Mutations in a nanobody designed against a D-isomer specific 2-hydroxyacid dehydrogenase

The target is the catalytic domain of a D-isomer specific 2-hydroxyacid dehydrogenase from Thiohalomonas denitrificans.

Target sequence: MAMNVMVVDAGYLAGEADFPALEADRFGWSQYGETPVAEVPERCWRSHIVVTAATPLDAATLDALPKLKMVAVAGGECAHIDIEAAQSRGVAVCHVPETHPHKPADAERICHETVANINAFLRGEERNRVC

Starting nanobody (VHH), numbered sequentially along the chain: QVQLVESGGGLVQPGGRLRLSCAASGFTTNNYEMQWYRQSPGTERELVAAILWNLGYTDYGDSVKGRFTISRDNAKTTVYLEMNSLKPEDTATYYCSAFVGRREYWGRGTQVTVSS

Folding the sequences together gives this model.
């Protein structure tokens, strides 16, 4: 079964950079420029991996995402993620240390490292884990 | 222990209808997705329909949109698949599955055969 990745707020990245393809043979990849918090359940209820630069994921939102296995933070800051709620629900959280999505110079690294974190997760490896 | 039991499969003529049921037990949370998949010999399983239990969002495979309807009965923890305007290409084993606590569970399947 192919993993589905949803990028909820690609437009928050200040630079013009693309996420590289995953190394997996089959996967779903969708993205939005922005996602209001109230729309996250409707857009992501079938997602296994959610990529977020700034869109909050609180406990109630995580409870509406029954397939969610991993949150990939597109940047270094994780304050928008309820880490305790993710941990208690068995949801992995990764980030890209020492980067800022609003800095154009960081955009390429954020995109490449986010995909590297996802690839590691799919291999059963820990990379840049917050929890 | 989570268990899923499908019923309602059978032989039907083209243009006919069937209703599949999936009775679920052993769920420890209300945060789950119920799904119908189907598989013909020599093919990969394909999504037929899905429903997010708490919020009622639904999704359908392209080949069944407008003909099949997924629904739920909260009191019985049962999911239904109403299949209308059945075609020979709908012939498959239909599997109920559930995604509960980020884990996936499967039933044994029920055969649907559409033949004139």

All structures here are predicted, and every binding outcome is computed from their interfaces rather than measured.

The first mutant alters CDR2 of the starting template with A50→I, I51→P, L52→Y and T58→R. A50 rests against target W45 and R46, L52 lies against target W45 and P66, and I51 and T58 only graze that tryptophan. The change is predicted to hurt binding. The complex cannot be modelled reliably, so new contacts are unknown. Larger side chains may crowd target W45, and proline may distort the binder's strand.

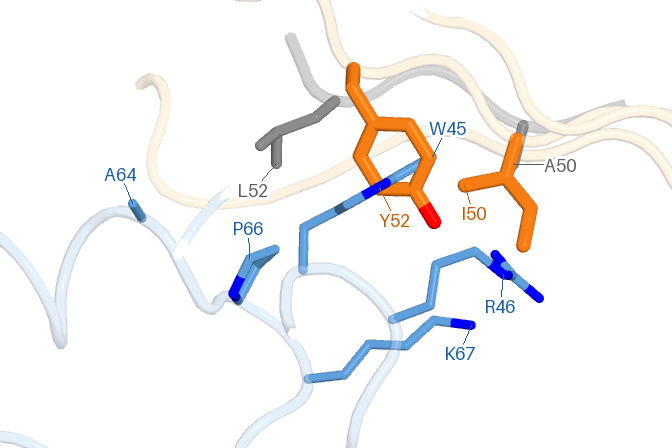
L52→Y and A50→I overlaid on the template's pose near target W45, R46 and P66, with old side chains gray, new ones orange and target residues blue. Only one of the repeated predictions is pictured each time, with dashes for its possible hydrogen bonds; only those that persist from model to model count as bonds in the text.

The next mutant pairs D59→S with R102→N. D59 contacts target W45 and forms a salt bridge with target R46. R102, in CDR3, hydrogen-bonds to the target backbone at L62, L65 and L68 and lies against target V91. Predicted recognition of the target is poorer, and no dependable pose emerges. Both replacements are shorter and uncharged, but this pair cannot show that either original contact is essential.

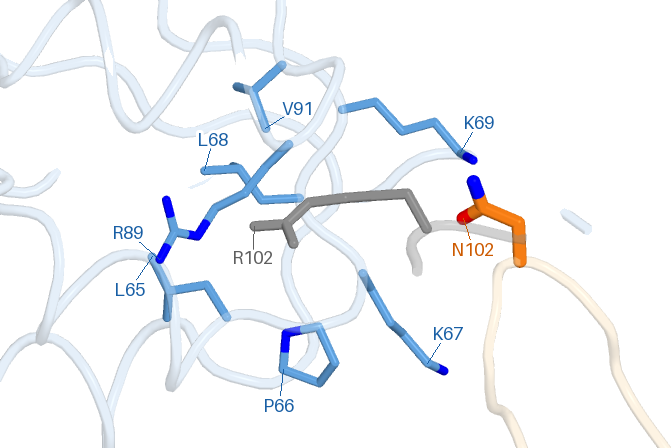
R102→N beside target L65, L68 and V91.

Mutations T29→V, N54→S, Y57→L and E104→Q are tested together. Of the original residues, only Y57 makes steady contact, covering target P41, E42 and W45. The predicted binding call is a loss, with the binder's placement left uncertain. Leucine may be a poor substitute for a flat ring against proline and tryptophan, although the other mutations could contribute.

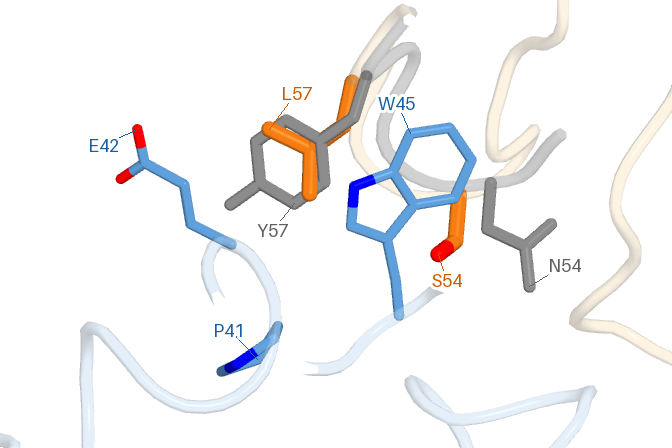
Y57→L and N54→S, with target P41, E42 and W45.

I51→L and R102→Y replace a residue that brushes target W45 and the arginine that bonds to the target backbone. The model says this pair weakens the interface, and it offers no trustworthy arrangement of the chains. A rigid ring may fit poorly at binder position 102, or leucine's different branching may disturb the base of CDR2.

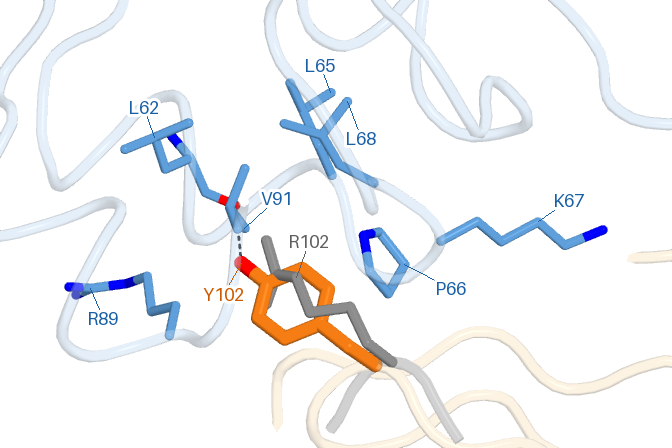
R102→Y near target L62, L65, L68 and V91.

Another mutant combines Y32→S in CDR1 with F99→I, R102→F and E104→I in CDR3. Y32 skims target P66, F99 lies against target K67, R102 makes its backbone bonds, and E104 has no stable partner. The change is expected to hurt binding. With the pose unresolved, the cause is open, but plausible costs are the ring removed from beside the target lysine and the ring added at binder position 102.

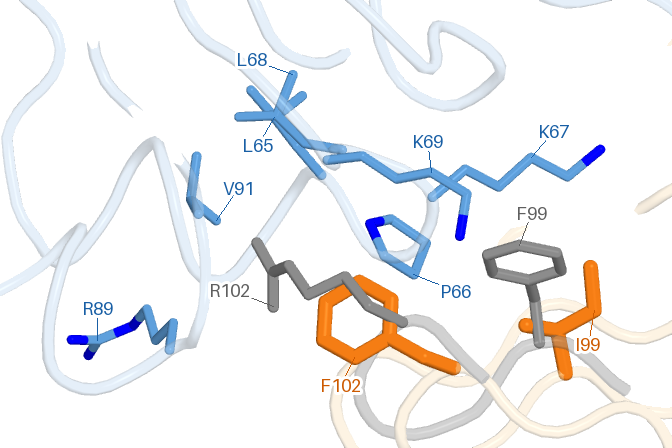
R102→F and F99→I around target L65, K67, L68 and V91.

A50→S alters the small residue against target W45 and R46, while E104→Y alters one without lasting contact. In this mutant, modelled recognition is poorer and the binding geometry is undetermined. A hydroxyl may be unwelcome where a methyl group meets the tryptophan. Losing the glutamate could also reduce attraction to this positively charged patch.

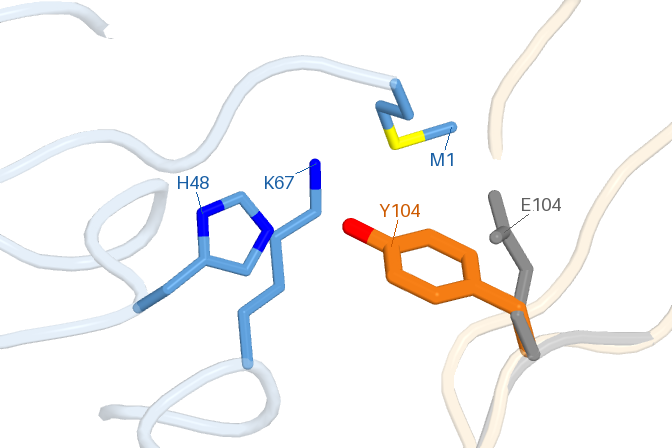
E104→Y superimposed on the template's pose, with target M1, H48 and K67.

I51→L is next paired with F99→M, changing the slight contact with target W45 and the ring against target K67. The computed binding call is a loss, without a credible pose. Flexible methionine may support the lysine less well than phenylalanine does. However, I51→L also appears in an earlier unfavorable mutant and could be responsible.

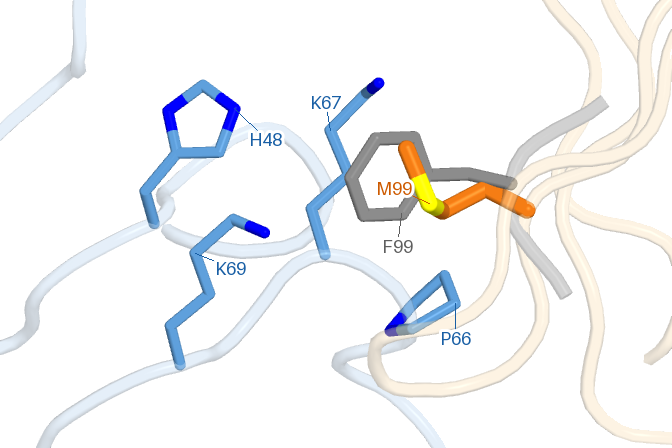
F99→M beside target P66, K67 and K69.

The following mutant carries Y32→V, N54→S, Y57→F and D59→S. In the template, Y32 grazes target P66, N54 has no steady contact, Y57 covers target P41, E42 and W45, and D59 touches target W45 and pairs with target R46. The model says the set strengthens the interface, and this mutant becomes the template.

F57 keeps the tyrosine's partners, V32 still grazes target P66, and S54 now brushes target D63 and A64. S59 stays against target W45 without the salt bridge. Elsewhere, N31 moves its backbone hydrogen bond from target D63 to L65, L55 settles against target P41, and R102 gains a bond to the backbone of target G90. Q35 loses its bond to target K67, and framework Y37 leaves target M1. These shifts suggest that the binder reseats slightly while keeping its aromatic contact. No single mutation can be credited, and N54→S and D59→S have each appeared in an unfavorable combination.

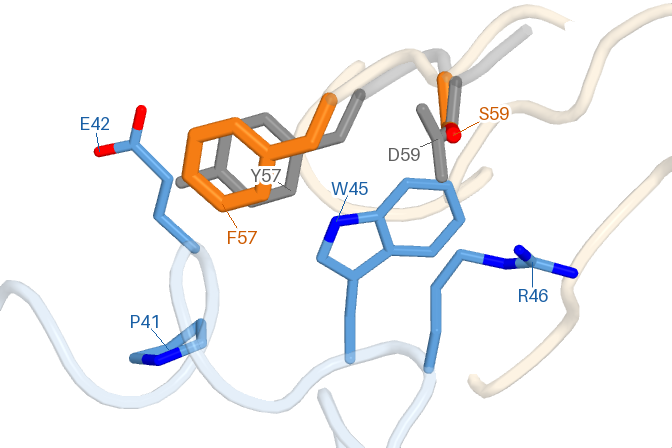
Y57→F and D59→S with target P41, E42, W45 and R46.

On this template, I51→V shortens a residue at the edge of target W45, and R102→S removes the arginine bonded to the backbone of target G90. The change is predicted to help binding, and both mutations are carried forward. V51 still just reaches target W45, while S102 only skims target K69. The contacts do not explain the gain, though removing a positive charge near target K67 and K69 may ease repulsion.

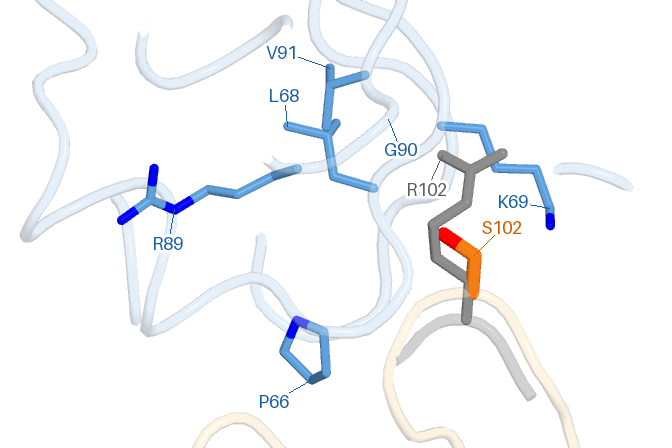
R102→S near target K69, G90 and V91.

A50→W and L55→R enlarge two CDR2 residues that lie against target W45 and P41, respectively. Predicted recognition is much poorer, and the model finds no convincing placement. Tryptophan probably needs more room than the alanine site offers, and arginine puts a charge on a nonpolar contact.

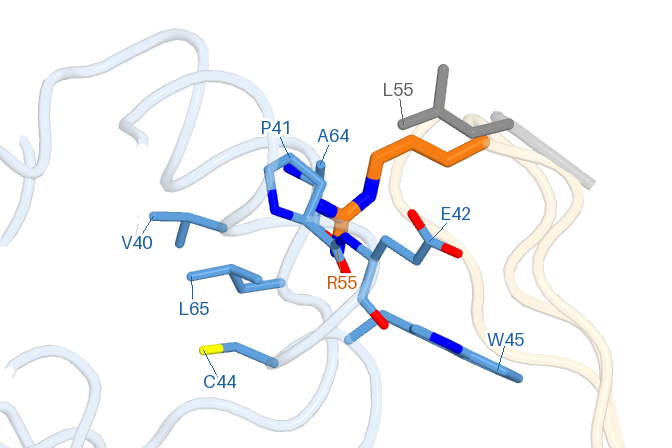
L55→R overlaid on the template's pose, with target P41, E42 and W45.

E33→I is also tested with L55→R. E33, in CDR1, lies against target W45 and K67 and forms salt bridges with target R46 and K67, while L55 contacts target P41. The computed binding call is a large loss, and the pose is unreliable. Isoleucine cannot pair with either positive charge, but L55→R is shared with the previous mutant and could account for both results.

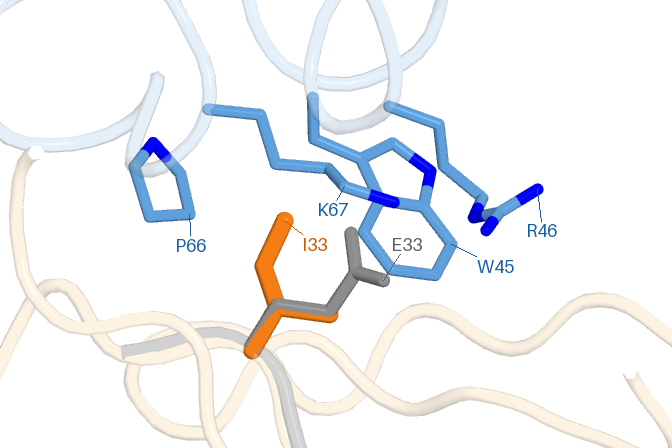
E33→I placed on the template's pose beside target W45, R46 and K67.

A further mutant combines E33→W, Q35→D, F99→D and S102→V. E33 bridges target R46 and K67, which Q35 only brushes. F99 rests on target K67, and S102 grazes target K69. The model says the set greatly weakens the interface, leaving no well-defined complex. The added aspartates apparently cannot make up for the other changes, suggesting that the placement of a charge matters more than net charge.

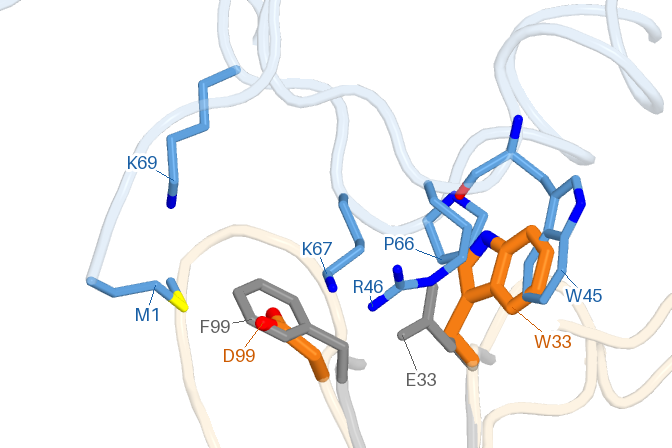
E33→W and F99→D superimposed on the template's pose near target W45, R46 and K67.

L52→Q and S102→N replace the leucine against target W45 and P66 and the serine at the edge of target K69. The change is predicted to help binding, and this mutant becomes the template. Q52 keeps the contact with target W45 and adds a hydrogen bond to the backbone of target A64. E33 now also touches target P66, while N102 only brushes target L68 and K69. Glutamine probably suits this site because its methylenes can pack while its amide reaches the backbone, although its effect is not isolated. Asparagine at binder position 102, earlier part of an unfavorable pair, is tolerated in this background.

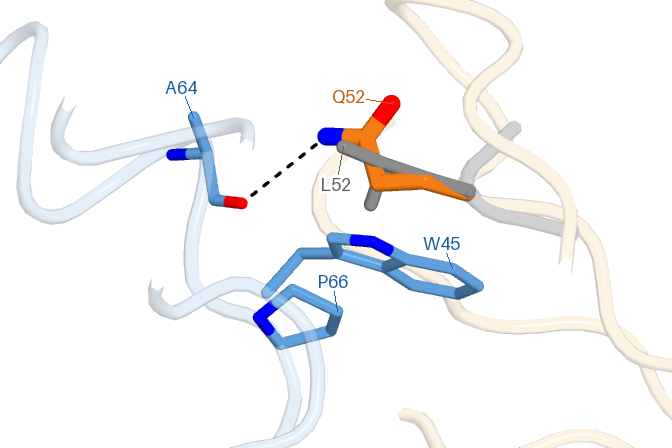
L52→Q with target W45, A64 and P66.

N31→P and F57→R are then introduced. N31, in CDR1, hydrogen-bonds to the target backbone at L62 and L65 and lies against target D63 and P66. F57 covers target P41, E42 and W45. Modelled recognition is far poorer, with no reliable geometry to inspect. Proline cannot donate hydrogen bonds and arginine lacks the aromatic ring, so both ends of the contact may suffer.

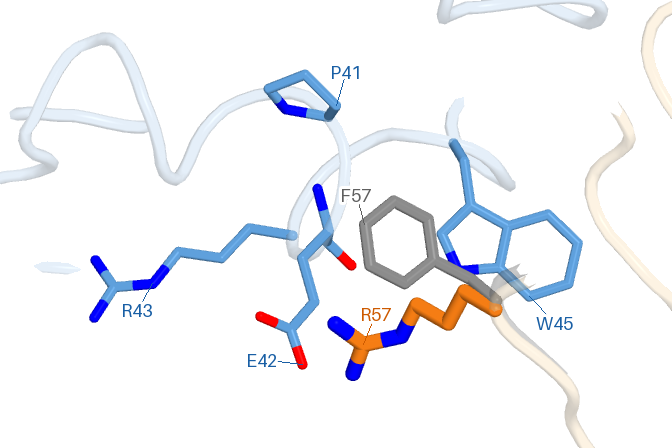
F57→R overlaid on the template's pose, with target P41, E42 and W45.

E33→D, Q52→A, T58→Y and F99→A are combined in another mutant. E33 bridges target R46 and K67, Q52 contacts target W45 and bonds to A64, T58 skims target W45, and F99 lies against target P66 and K67. The predicted binding call is a large loss, and the binder's position is uncertain. Aspartate keeps the charge but may fall short of its partners, while the alanines give up packing surface and a hydrogen-bonding amide.

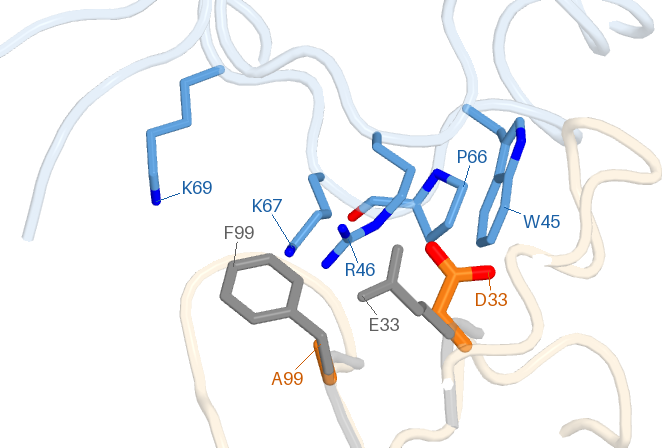
E33→D and F99→A placed on the template's pose near target R46, P66 and K67.

The best design overall is the template produced by L52→Q and S102→N. Relative to the start, it carries Y32→V, I51→V, L52→Q, N54→S, Y57→F, D59→S and R102→N. Its predicted binding is far better than the starting design's, although the modelled interface is only moderately confident.

Final sequence: QVQLVESGGGLVQPGGRLRLSCAASGFTTNNVEMQWYRQSPGTERELVAAVQWSLGFTSYGDSVKGRFTISRDNAKTTVYLEMNSLKPEDTATYYCSAFVGNREYWGRGTQVTVSS

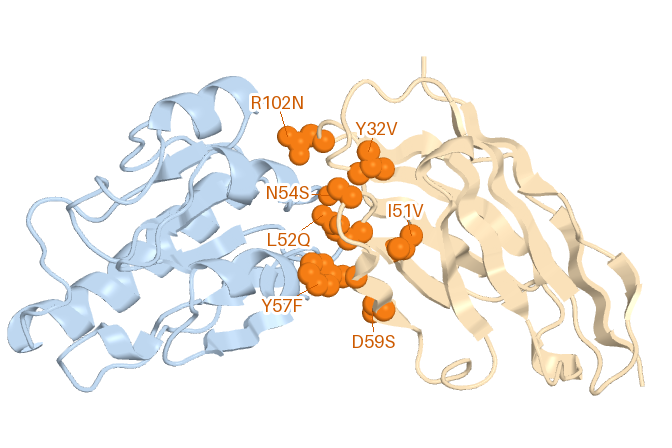
The whole final complex, with the target pale blue, the binder pale orange and side chains that differ from the start as orange spheres.

The predictions favor a binder that surrounds target W45 with a small A50 and S59, a glutamine at 52 and an aromatic ring at 57, with nonpolar L55 against target P41. They also favor a full-length glutamate at binder position 33 to bridge target R46 and K67, and phenylalanine at 99 against target P66 and K67. The amides of binder N31 and Q52 suit the exposed target backbone at L62, A64 and L65. Small polar residues are accommodated at binder position 102 in the later templates, where neither its arginine nor the salt bridge from 59 appears necessary.

The predictions disfavor mutants with bulk or a hydroxyl at binder position 50, arginine at 55, proline at 31, loss of the ring at 57 or 99, a ring at 102, leucine or proline at 51, or any tested replacement of E33. Every mutant carries several mutations, so each of these preferences remains an inference from combinations.